# Fitting a helical minibinder to a Listeria phosphatase

How can two helices cover hydrophobic patches while satisfying the polar loops and charges among them? That is the problem this site on the nucleoside triphosphate/diphosphate phosphatase of Listeria monocytogenes serotype 4b poses for a 65-residue minibinder. All structures and outcomes here are computed predictions, untested by experiment.

Target sequence: MYLPKEKEIIQIKSYKHNGKLHRTWKKTVVLKSTENIIIGGNDHTLVVEADGRKWVTREPSICYFHSDYWFNVISMIREDGIYHYCNLGTPFAVDEQALKYIDYDLDIKVFPDGRFHLLDEGEYEQHRRQMKYPDSIDRILRHNVDVLSHWILDKKGPFSPDYIDIWYEKYKEYR

Starting binder: MTKEERKELLAYKIFKALSDIFNGLAKDILEKMKEEGDKEKYEKKMETLKKWKEKIFKNIFDFAL

In silico complex, binder last:
Amino acid sequence: MYLPKEKEIIQIKSYKHNGKLHRTWKKTVVLKSTENIIIGGNDHTLVVEADGRKWVTREPSICYFHSDYWFNVISMIREDGIYHYCNLGTPFAVDEQALKYIDYDLDIKVFPDGRFHLLDEGEYEQHRRQMKYPDSIDRILRHNVDVLSHWILDKKGPFSPDYIDIWYEKYKEYR
Amino acid sequence: MTKEERKELLAYKIFKALSDIFNGLAKDILEKMKEEGDKEKYEKKMETLKKWKEKIFKNIFDFAL
Repeated sequence: MYLPKEKEIIQIKSYKHNGKLHRTWKKTVVLKSTENIIIGGNDHTLVVEADGRKWVTREPSICYFHSDYWFNVISMIREDGIYHYCNLGTPFAVDEQALKYIDYDLDIKVFPDGRFHLLDEGEYEQHRRQMKYPDSIDRILRHNVDVLSHWILDKKGPFSPDYIDIWYEKYKEYR
Repeated sequence: MTKEERKELLAYKIFKALSDIFNGLAKDILEKMKEEGDKEKYEKKMETLKKWKEKIFKNIFDFAL
């Protein structure tokens, strides 16, 4: 099993249920690497979309991946506060090239004041019908929406008050 | 349908769905291996993919039980 080293630069690749590559973040610095948790940082990284369109991120981000949960958290550091974009998807895998996960359309957006909203339910239902998601996958995704909501409310993991201070400082050291 | 038959049907449905996804991912790895020519790296990536599929299968199956 591959375990990336701290300071190593990796790609992050998300896929859809049909096995097609959905989005690639070209450069992410590994900040924490254990069997269960990978934390990375990036800023001004190239992003490649499914249709080949390219753009560059404009703000620092800290990303959190846990091997046991069907979500990951991208924390964006903006002038008006920290925003969390939480993707519902499979637990990750990692090799020498990239950290990979399968994206299941649903997202939770968390605002700096702690309010959060589940997004893209319409897109999820459309993709579920088109790609024929098994009911068992829908059930584990809905369970993980609930788990993620409790993490946000309890300020657990990436939602804890000191999370960004700790990991953004490490990112600035390692970049 | 018996409990065992229901478990077997569940396992089949999950296996079928994951095989479709992971065949697509494996094809991507194979194409990159042809471009780069690094057989050892290809073998490691395929093993990682296999373990990932097995983990996802176990997650879904255990949760659905």

Each round makes replacements in the current lead, the best binder so far, and is judged against it. Replaced residues always belong to the binder, and the partners they contact to the target.

## Contacts along both helices

The first round puts glutamate in place of Asp28, glutamine in place of Asn59 and leucine in place of Ile60. Asp28 grazes target Tyr15, Asn59 hydrogen-bonds to Trp70, and Ile60 meets Trp70, Ser136 and Ile137. Does this weaken or strengthen the predicted association?

It strengthens it, and the variant becomes the current lead. Glu28 hydrogen-bonds to Tyr15, Gln59 adds a bond to the Ser67 backbone, and Leu60 trades Ser136 for Ile140. Longer polar side chains may help, but no replacement can be credited alone.

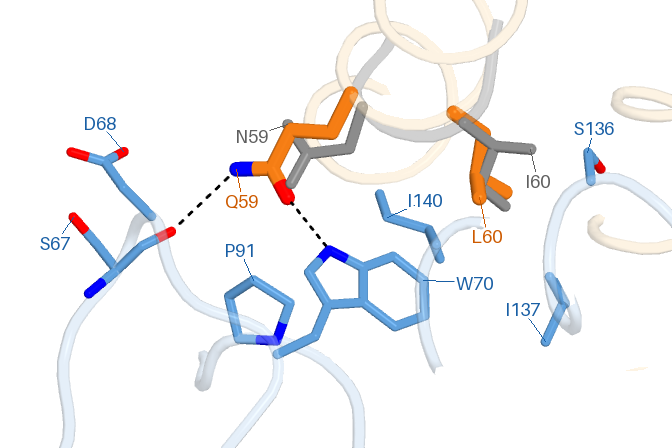
Leucine in place of Ile60 and glutamine in place of Asn59 near target Ser67, Trp70 and Ile140, with old side chains gray, new ones orange and target residues blue. Dashes in these pictures mark polar contacts in a single prediction; the text follows the consensus of the predictions, so the two can differ.

Binder Ile21 rests against target His17. With proline in place of Ile21, is the binder expected to bind worse?

No, better, and proline is carried forward. It touches both His17 and Ile102. Proline usually disrupts helices, but its compact ring or constrained backbone may suit this spot.

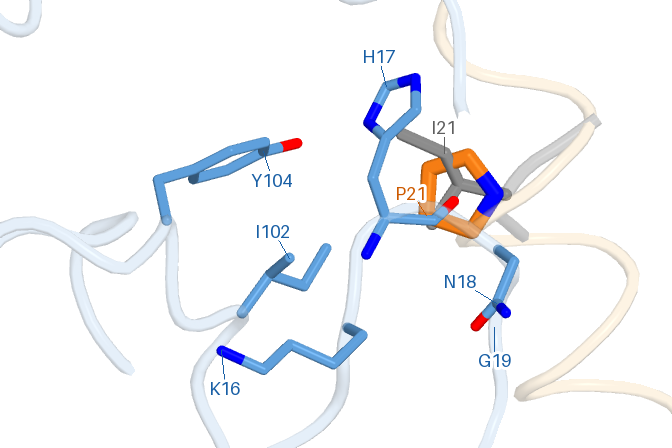
Proline in place of Ile21, near target His17 and Ile102.

Binder Phe63 lies against target Arg139, Ile140 and His143. Is the effect of aspartate in place of Phe63 on predicted affinity positive, negative or null?

About null, so phenylalanine stays. Aspartate retains only the Ile140 contact, suggesting that the ring is dispensable.

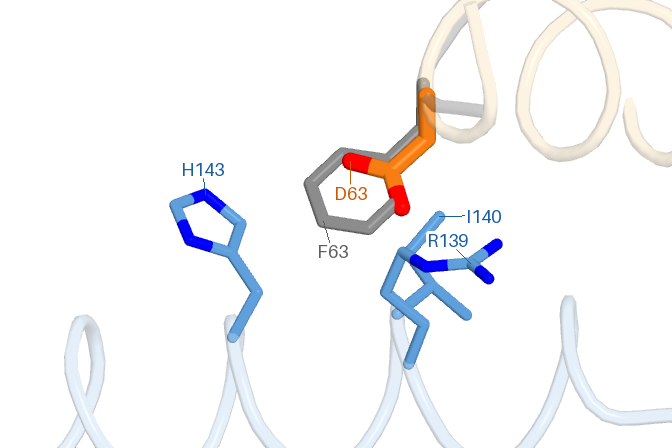
Aspartate in place of Phe63, near target Arg139, Ile140 and His143.

Binder Phe22 leans on target Ile102. What is the call on aspartate in place of Phe22: keep, cut or indifferent?

Cut; predicted binding is far worse. The binder can no longer be placed reliably, so its contacts are unknown. A charge is probably costly where a hydrophobic ring sat.

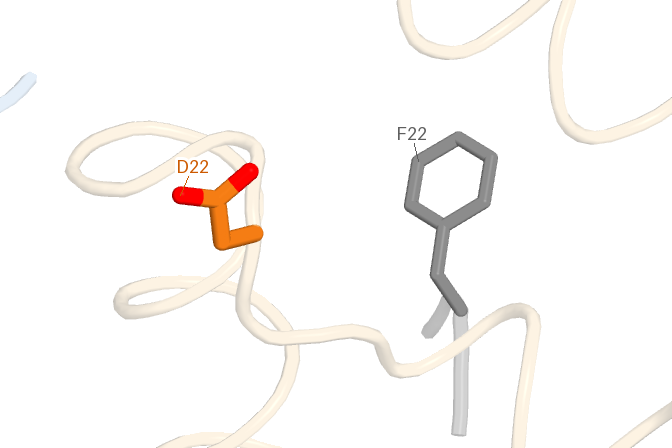
Aspartate in place of Phe22, with the old binder overlaid on the new pose and no target residue near enough to draw.

Binder Gly24 only brushes target Gly19. Does serine in place of Gly24 weaken the modelled interaction?

No, it is essentially unaffected, and glycine stays. Serine settles against Gly19, but losses elsewhere, including binder Glu28's bond to Tyr15, may offset that.

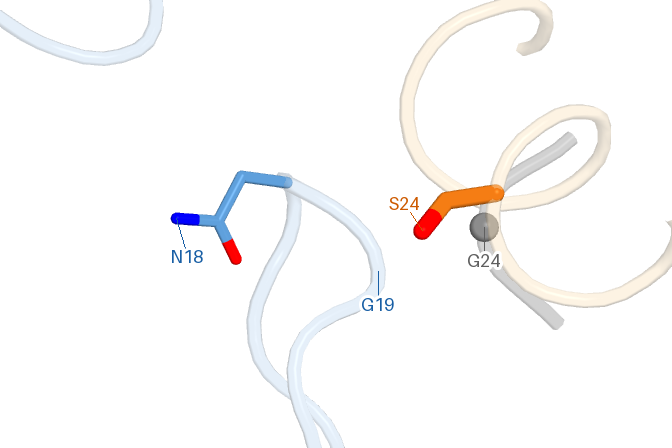
Serine in place of Gly24, near target Asn18 and Gly19.

Binder Ile56 touches target Trp70, Thr90 and Pro91. Does valine in place of Ile56 weaken or strengthen the computed association?

It does neither, and isoleucine remains. The smaller valine loses Pro91 but keeps the other two partners, which apparently suffices.

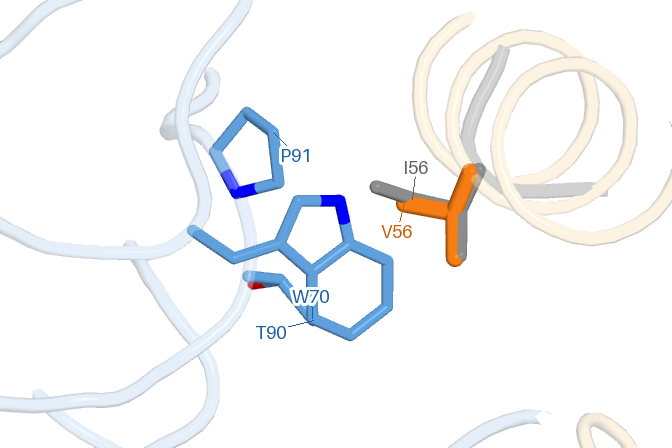
Valine in place of Ile56, near target Trp70, Thr90 and Pro91.

Binder Pro21 sits against target His17 and Ile102. With valine in place of Pro21, is binding predicted to be worse?

Yes, worse, so proline stays. Valine touches the same two residues, which leaves the difference unexplained by its partners; proline's particular shape may matter.

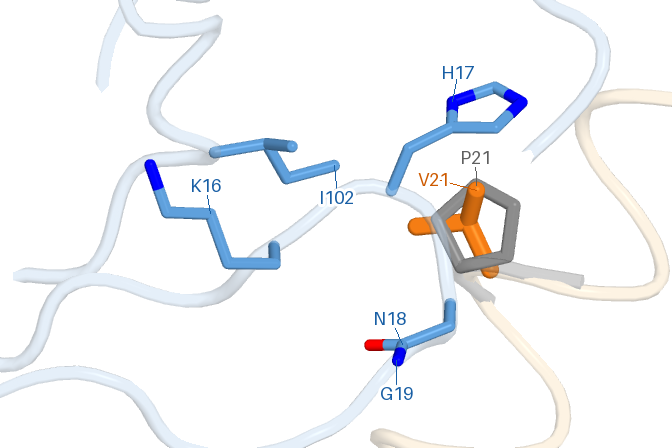
Valine in place of Pro21, near target His17 and Ile102.

## The target's acidic turn and His17 loop

Binder Lys44 scarcely reaches target Glu96. Is the effect of arginine in place of Lys44 on computed affinity positive, negative or null?

Slightly positive, and arginine joins the current lead. It forms a salt bridge with Glu96, probably helped by the reach of its broad guanidinium group.

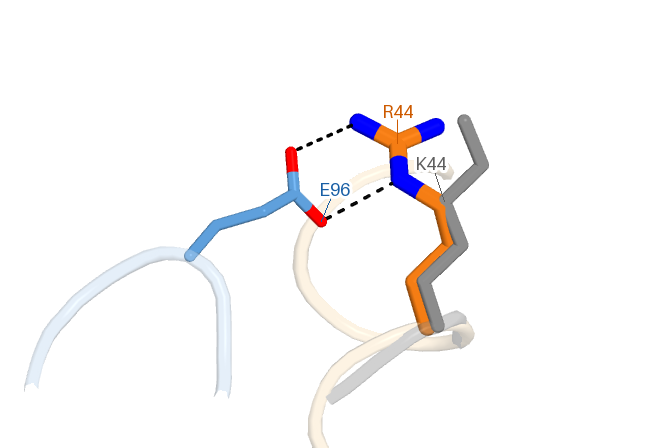
Arginine in place of Lys44, near target Glu96.

This round combines valine in place of Asp20, leucine in place of Lys45 and leucine in place of Ile56. Asp20 skims target His17, Asn18 and Gly19, Lys45 meets Asp95, and Ile56 touches Trp70, Thr90 and Pro91. Keep, cut or indifferent?

Indifferent; predicted binding is flat, and the current lead stands. Val20 rests on His17 and Asn18, and Leu45 adds Gln97, but Leu56 loses Trp70 and binder Phe22 loses Ile102. Gains and losses may cancel.

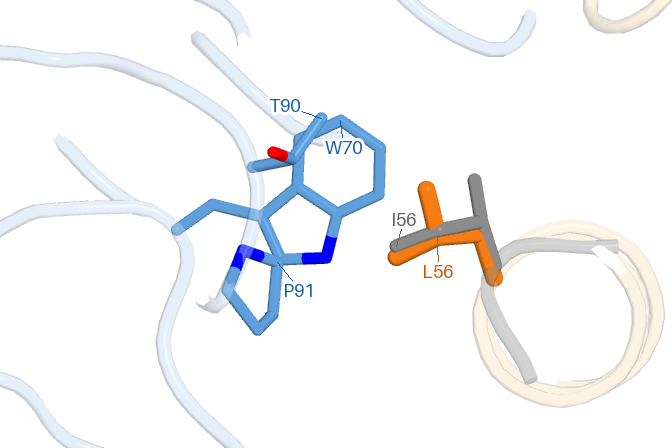
Leucine in place of Ile56, near target Trp70, Thr90 and Pro91.

Does glutamine in place of Pro21, which contacts target His17 and Ile102, weaken the predicted interaction?

Yes, greatly, and proline is retained. Glutamine keeps both partners and even hydrogen-bonds to His17 and Tyr104. Those bonds may not repay the cost of stripping water from an amide and losing proline's shape.

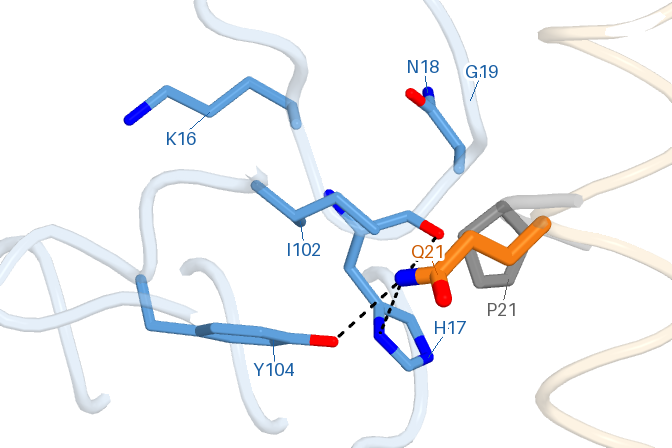
Glutamine in place of Pro21, near target His17, Ile102 and Tyr104.

Binder Asp20 lies at the fringe of the target's His17 loop. Does glutamate in place of Asp20 weaken or strengthen the modelled association?

Neither, so aspartate stays. Glutamate reaches Asn18, but this peripheral contact seems to count for little.

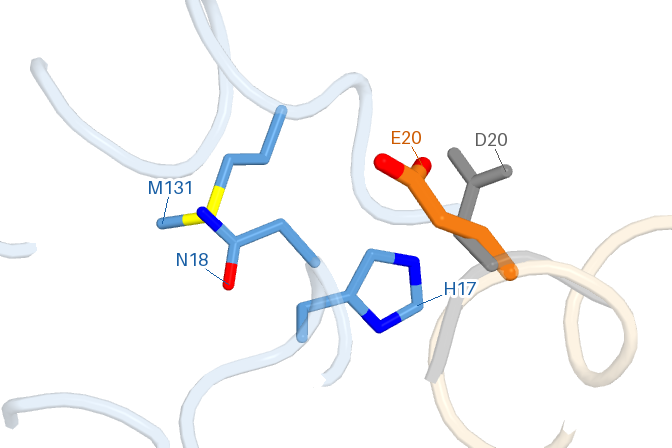
Glutamate in place of Asp20, near target His17, Asn18 and Met131.

Binder Lys45 lies against target Asp95. With valine in place of Lys45, is the binder expected to bind worse?

No, about equally, and lysine remains. Valine also touches Asp95, suggesting that positive charge is unnecessary here.

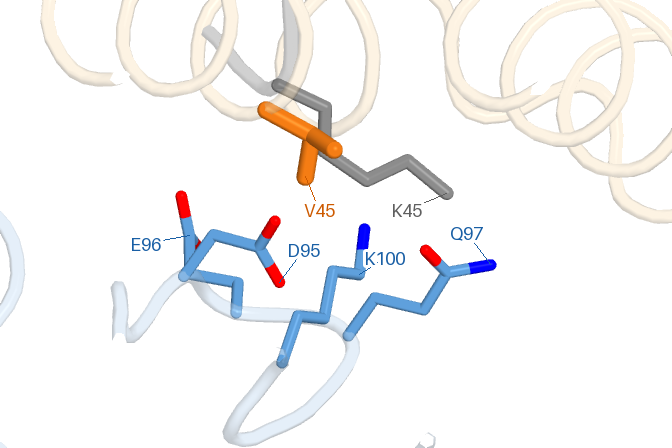
Valine in place of Lys45, near target Asp95, Glu96 and Gln97.

## The target's strands and flanking surfaces

Binder Leu25 contacts target Tyr15 and Ile102. Is the effect of isoleucine in place of Leu25 on predicted affinity positive, negative or null?

Positive, though slight, and isoleucine enters the current lead. Its partners are unchanged, so they do not explain the gain; its branching may fit a little more snugly.

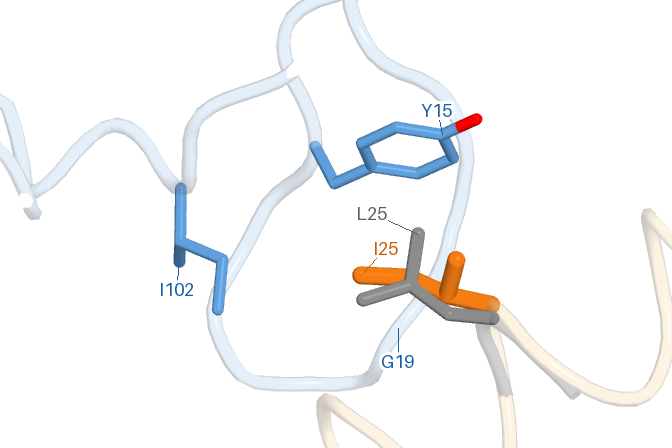
Isoleucine in place of Leu25, near target Tyr15, Gly19 and Ile102.

Next come leucine in place of Ala17, aspartate in place of Arg44 and tryptophan in place of Phe63. Ala17 touches target Pro134, Arg44 pairs with Glu96, and Phe63 meets Arg139, Ile140 and His143. Is the call keep, cut or indifferent?

Cut; computed binding worsens sharply. Leu17 adds His17 and Ile137, Trp63 keeps the same partners, and Asp44 has no stable contact, although binder Lys45 takes over the Glu96 salt bridge. Charge repulsion or crowding could be responsible, but this round cannot separate them.

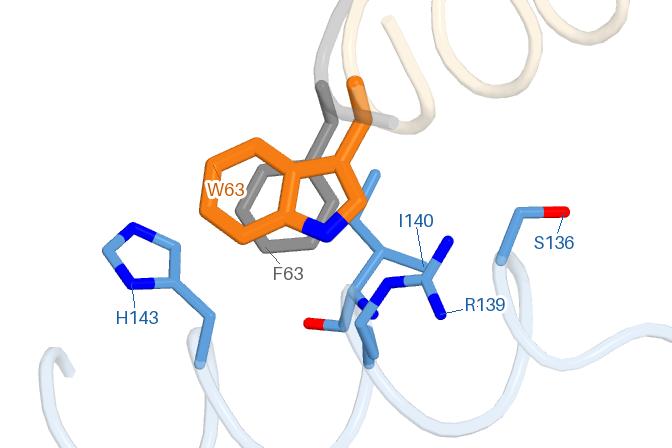
Tryptophan in place of Phe63, near target Arg139, Ile140 and His143.

Binder Ile56 still meets target Trp70, Thr90 and Pro91. Does leucine in place of Ile56, on its own, weaken the predicted interaction?

No, it is essentially unchanged, and isoleucine stays. Leucine gives up Trp70, so this position seems to tolerate several aliphatic shapes.

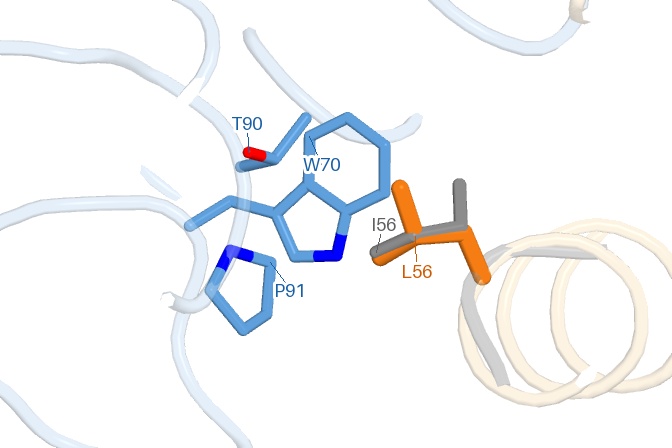
Leucine in place of Ile56, beside target Trp70, Thr90 and Pro91.

Binder Lys55 hydrogen-bonds to target Ser67 and forms a salt bridge with Asp68. Does tyrosine in place of Lys55 weaken or strengthen the computed association?

It does neither, so lysine remains. Tyrosine hydrogen-bonds to the Ser67 backbone and to Asp68, plausibly a fair exchange.

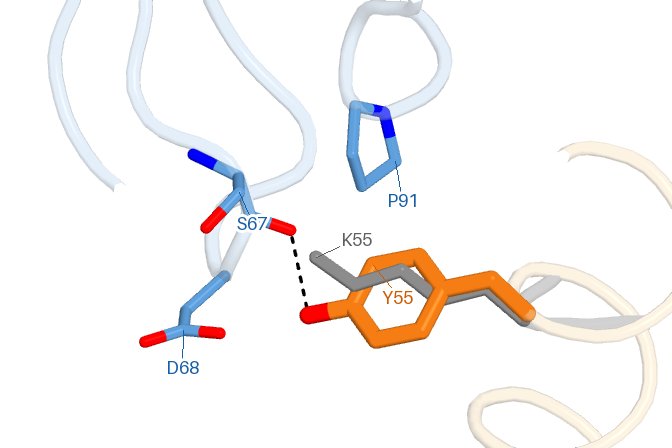
Tyrosine in place of Lys55, near target Ser67, Asp68 and Pro91.

Another round puts glutamate in place of Asp20, isoleucine in place of Pro21 and arginine in place of Gln59. Asp20 grazes the target's His17 loop, Pro21 touches His17 and Ile102, and Gln59 bonds to Ser67 and Trp70. Is this variant predicted to bind worse?

Yes, worse, and the current lead holds. Glu20 finds no lasting partner, Ile21 keeps proline's contacts, and Arg59 exchanges the Trp70 bond for an Asp68 salt bridge. Earlier rounds point to losing proline, though the other replacements may contribute.

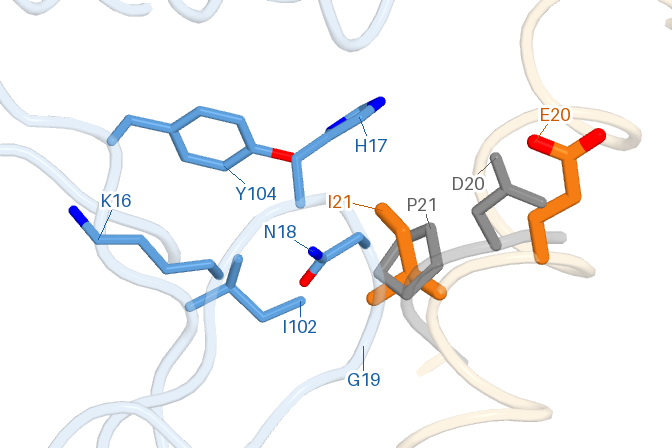
Isoleucine in place of Pro21 and glutamate in place of Asp20, near target His17, Asn18 and Ile102.

Binder Trp52 hydrogen-bonds to the target's Pro91 backbone and touches Phe92, Ala93, Lys100, Tyr101 and Ile102. Is the effect of valine in place of Trp52 on modelled affinity positive, negative or null?

Negative, so tryptophan stays. Valine reaches only Ala93, and likely suffers from lacking both the indole's broad surface and its hydrogen bond donor.

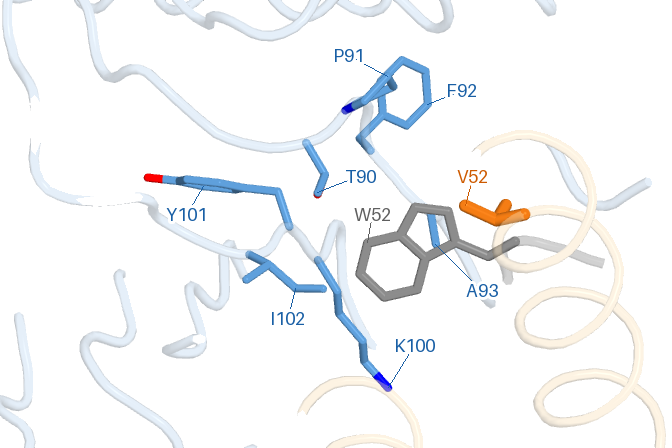
Valine in place of Trp52, near target Pro91, Ala93, Tyr101 and Ile102.

## The whole interface

The best design is the lead that emerges from the round with isoleucine in place of Leu25. It also carries Pro21, Glu28, Arg44, Gln59 and Leu60. Its interface is confidently modelled, and it is predicted to bind far better than the start.

Final binder: MTKEERKELLAYKIFKALSDPFNGIAKEILEKMKEEGDKEKYERKMETLKKWKEKIFKQLFDFAL

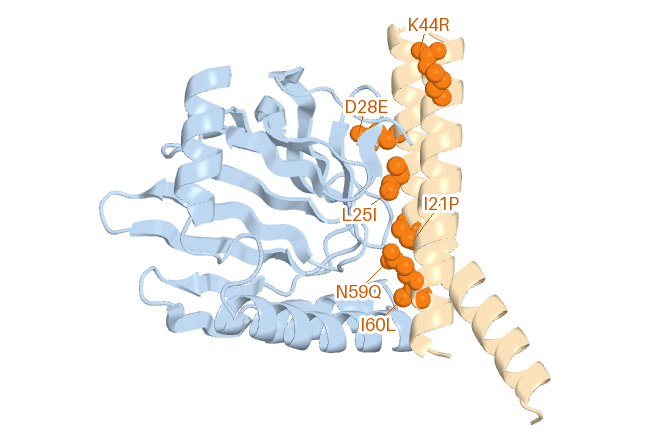
The final complex, with the target pale blue, the binder pale orange and side chains that differ from the start as orange spheres.

The predictions favor a hydrophobic cluster around target Ile102, built from binder Pro21, Phe22, Trp52 and, by a small margin over leucine, Ile25. Around it, they slightly favor binder Arg44 opposite target Glu96. Binder Glu28, Gln59 and Leu60 are favored as a group, offering hydrogen bonds to target Tyr15, Ser67 and Trp70 and nonpolar contact with Ile137 and Ile140.

Binder positions 20, 24, 45, 55, 56 and 63 tolerate the single replacements tried. The predictions disfavor aspartate at binder position 22, shrinking Trp52 to valine, and exchanging Pro21 for a branched or polar side chain, even one that adds hydrogen bonds.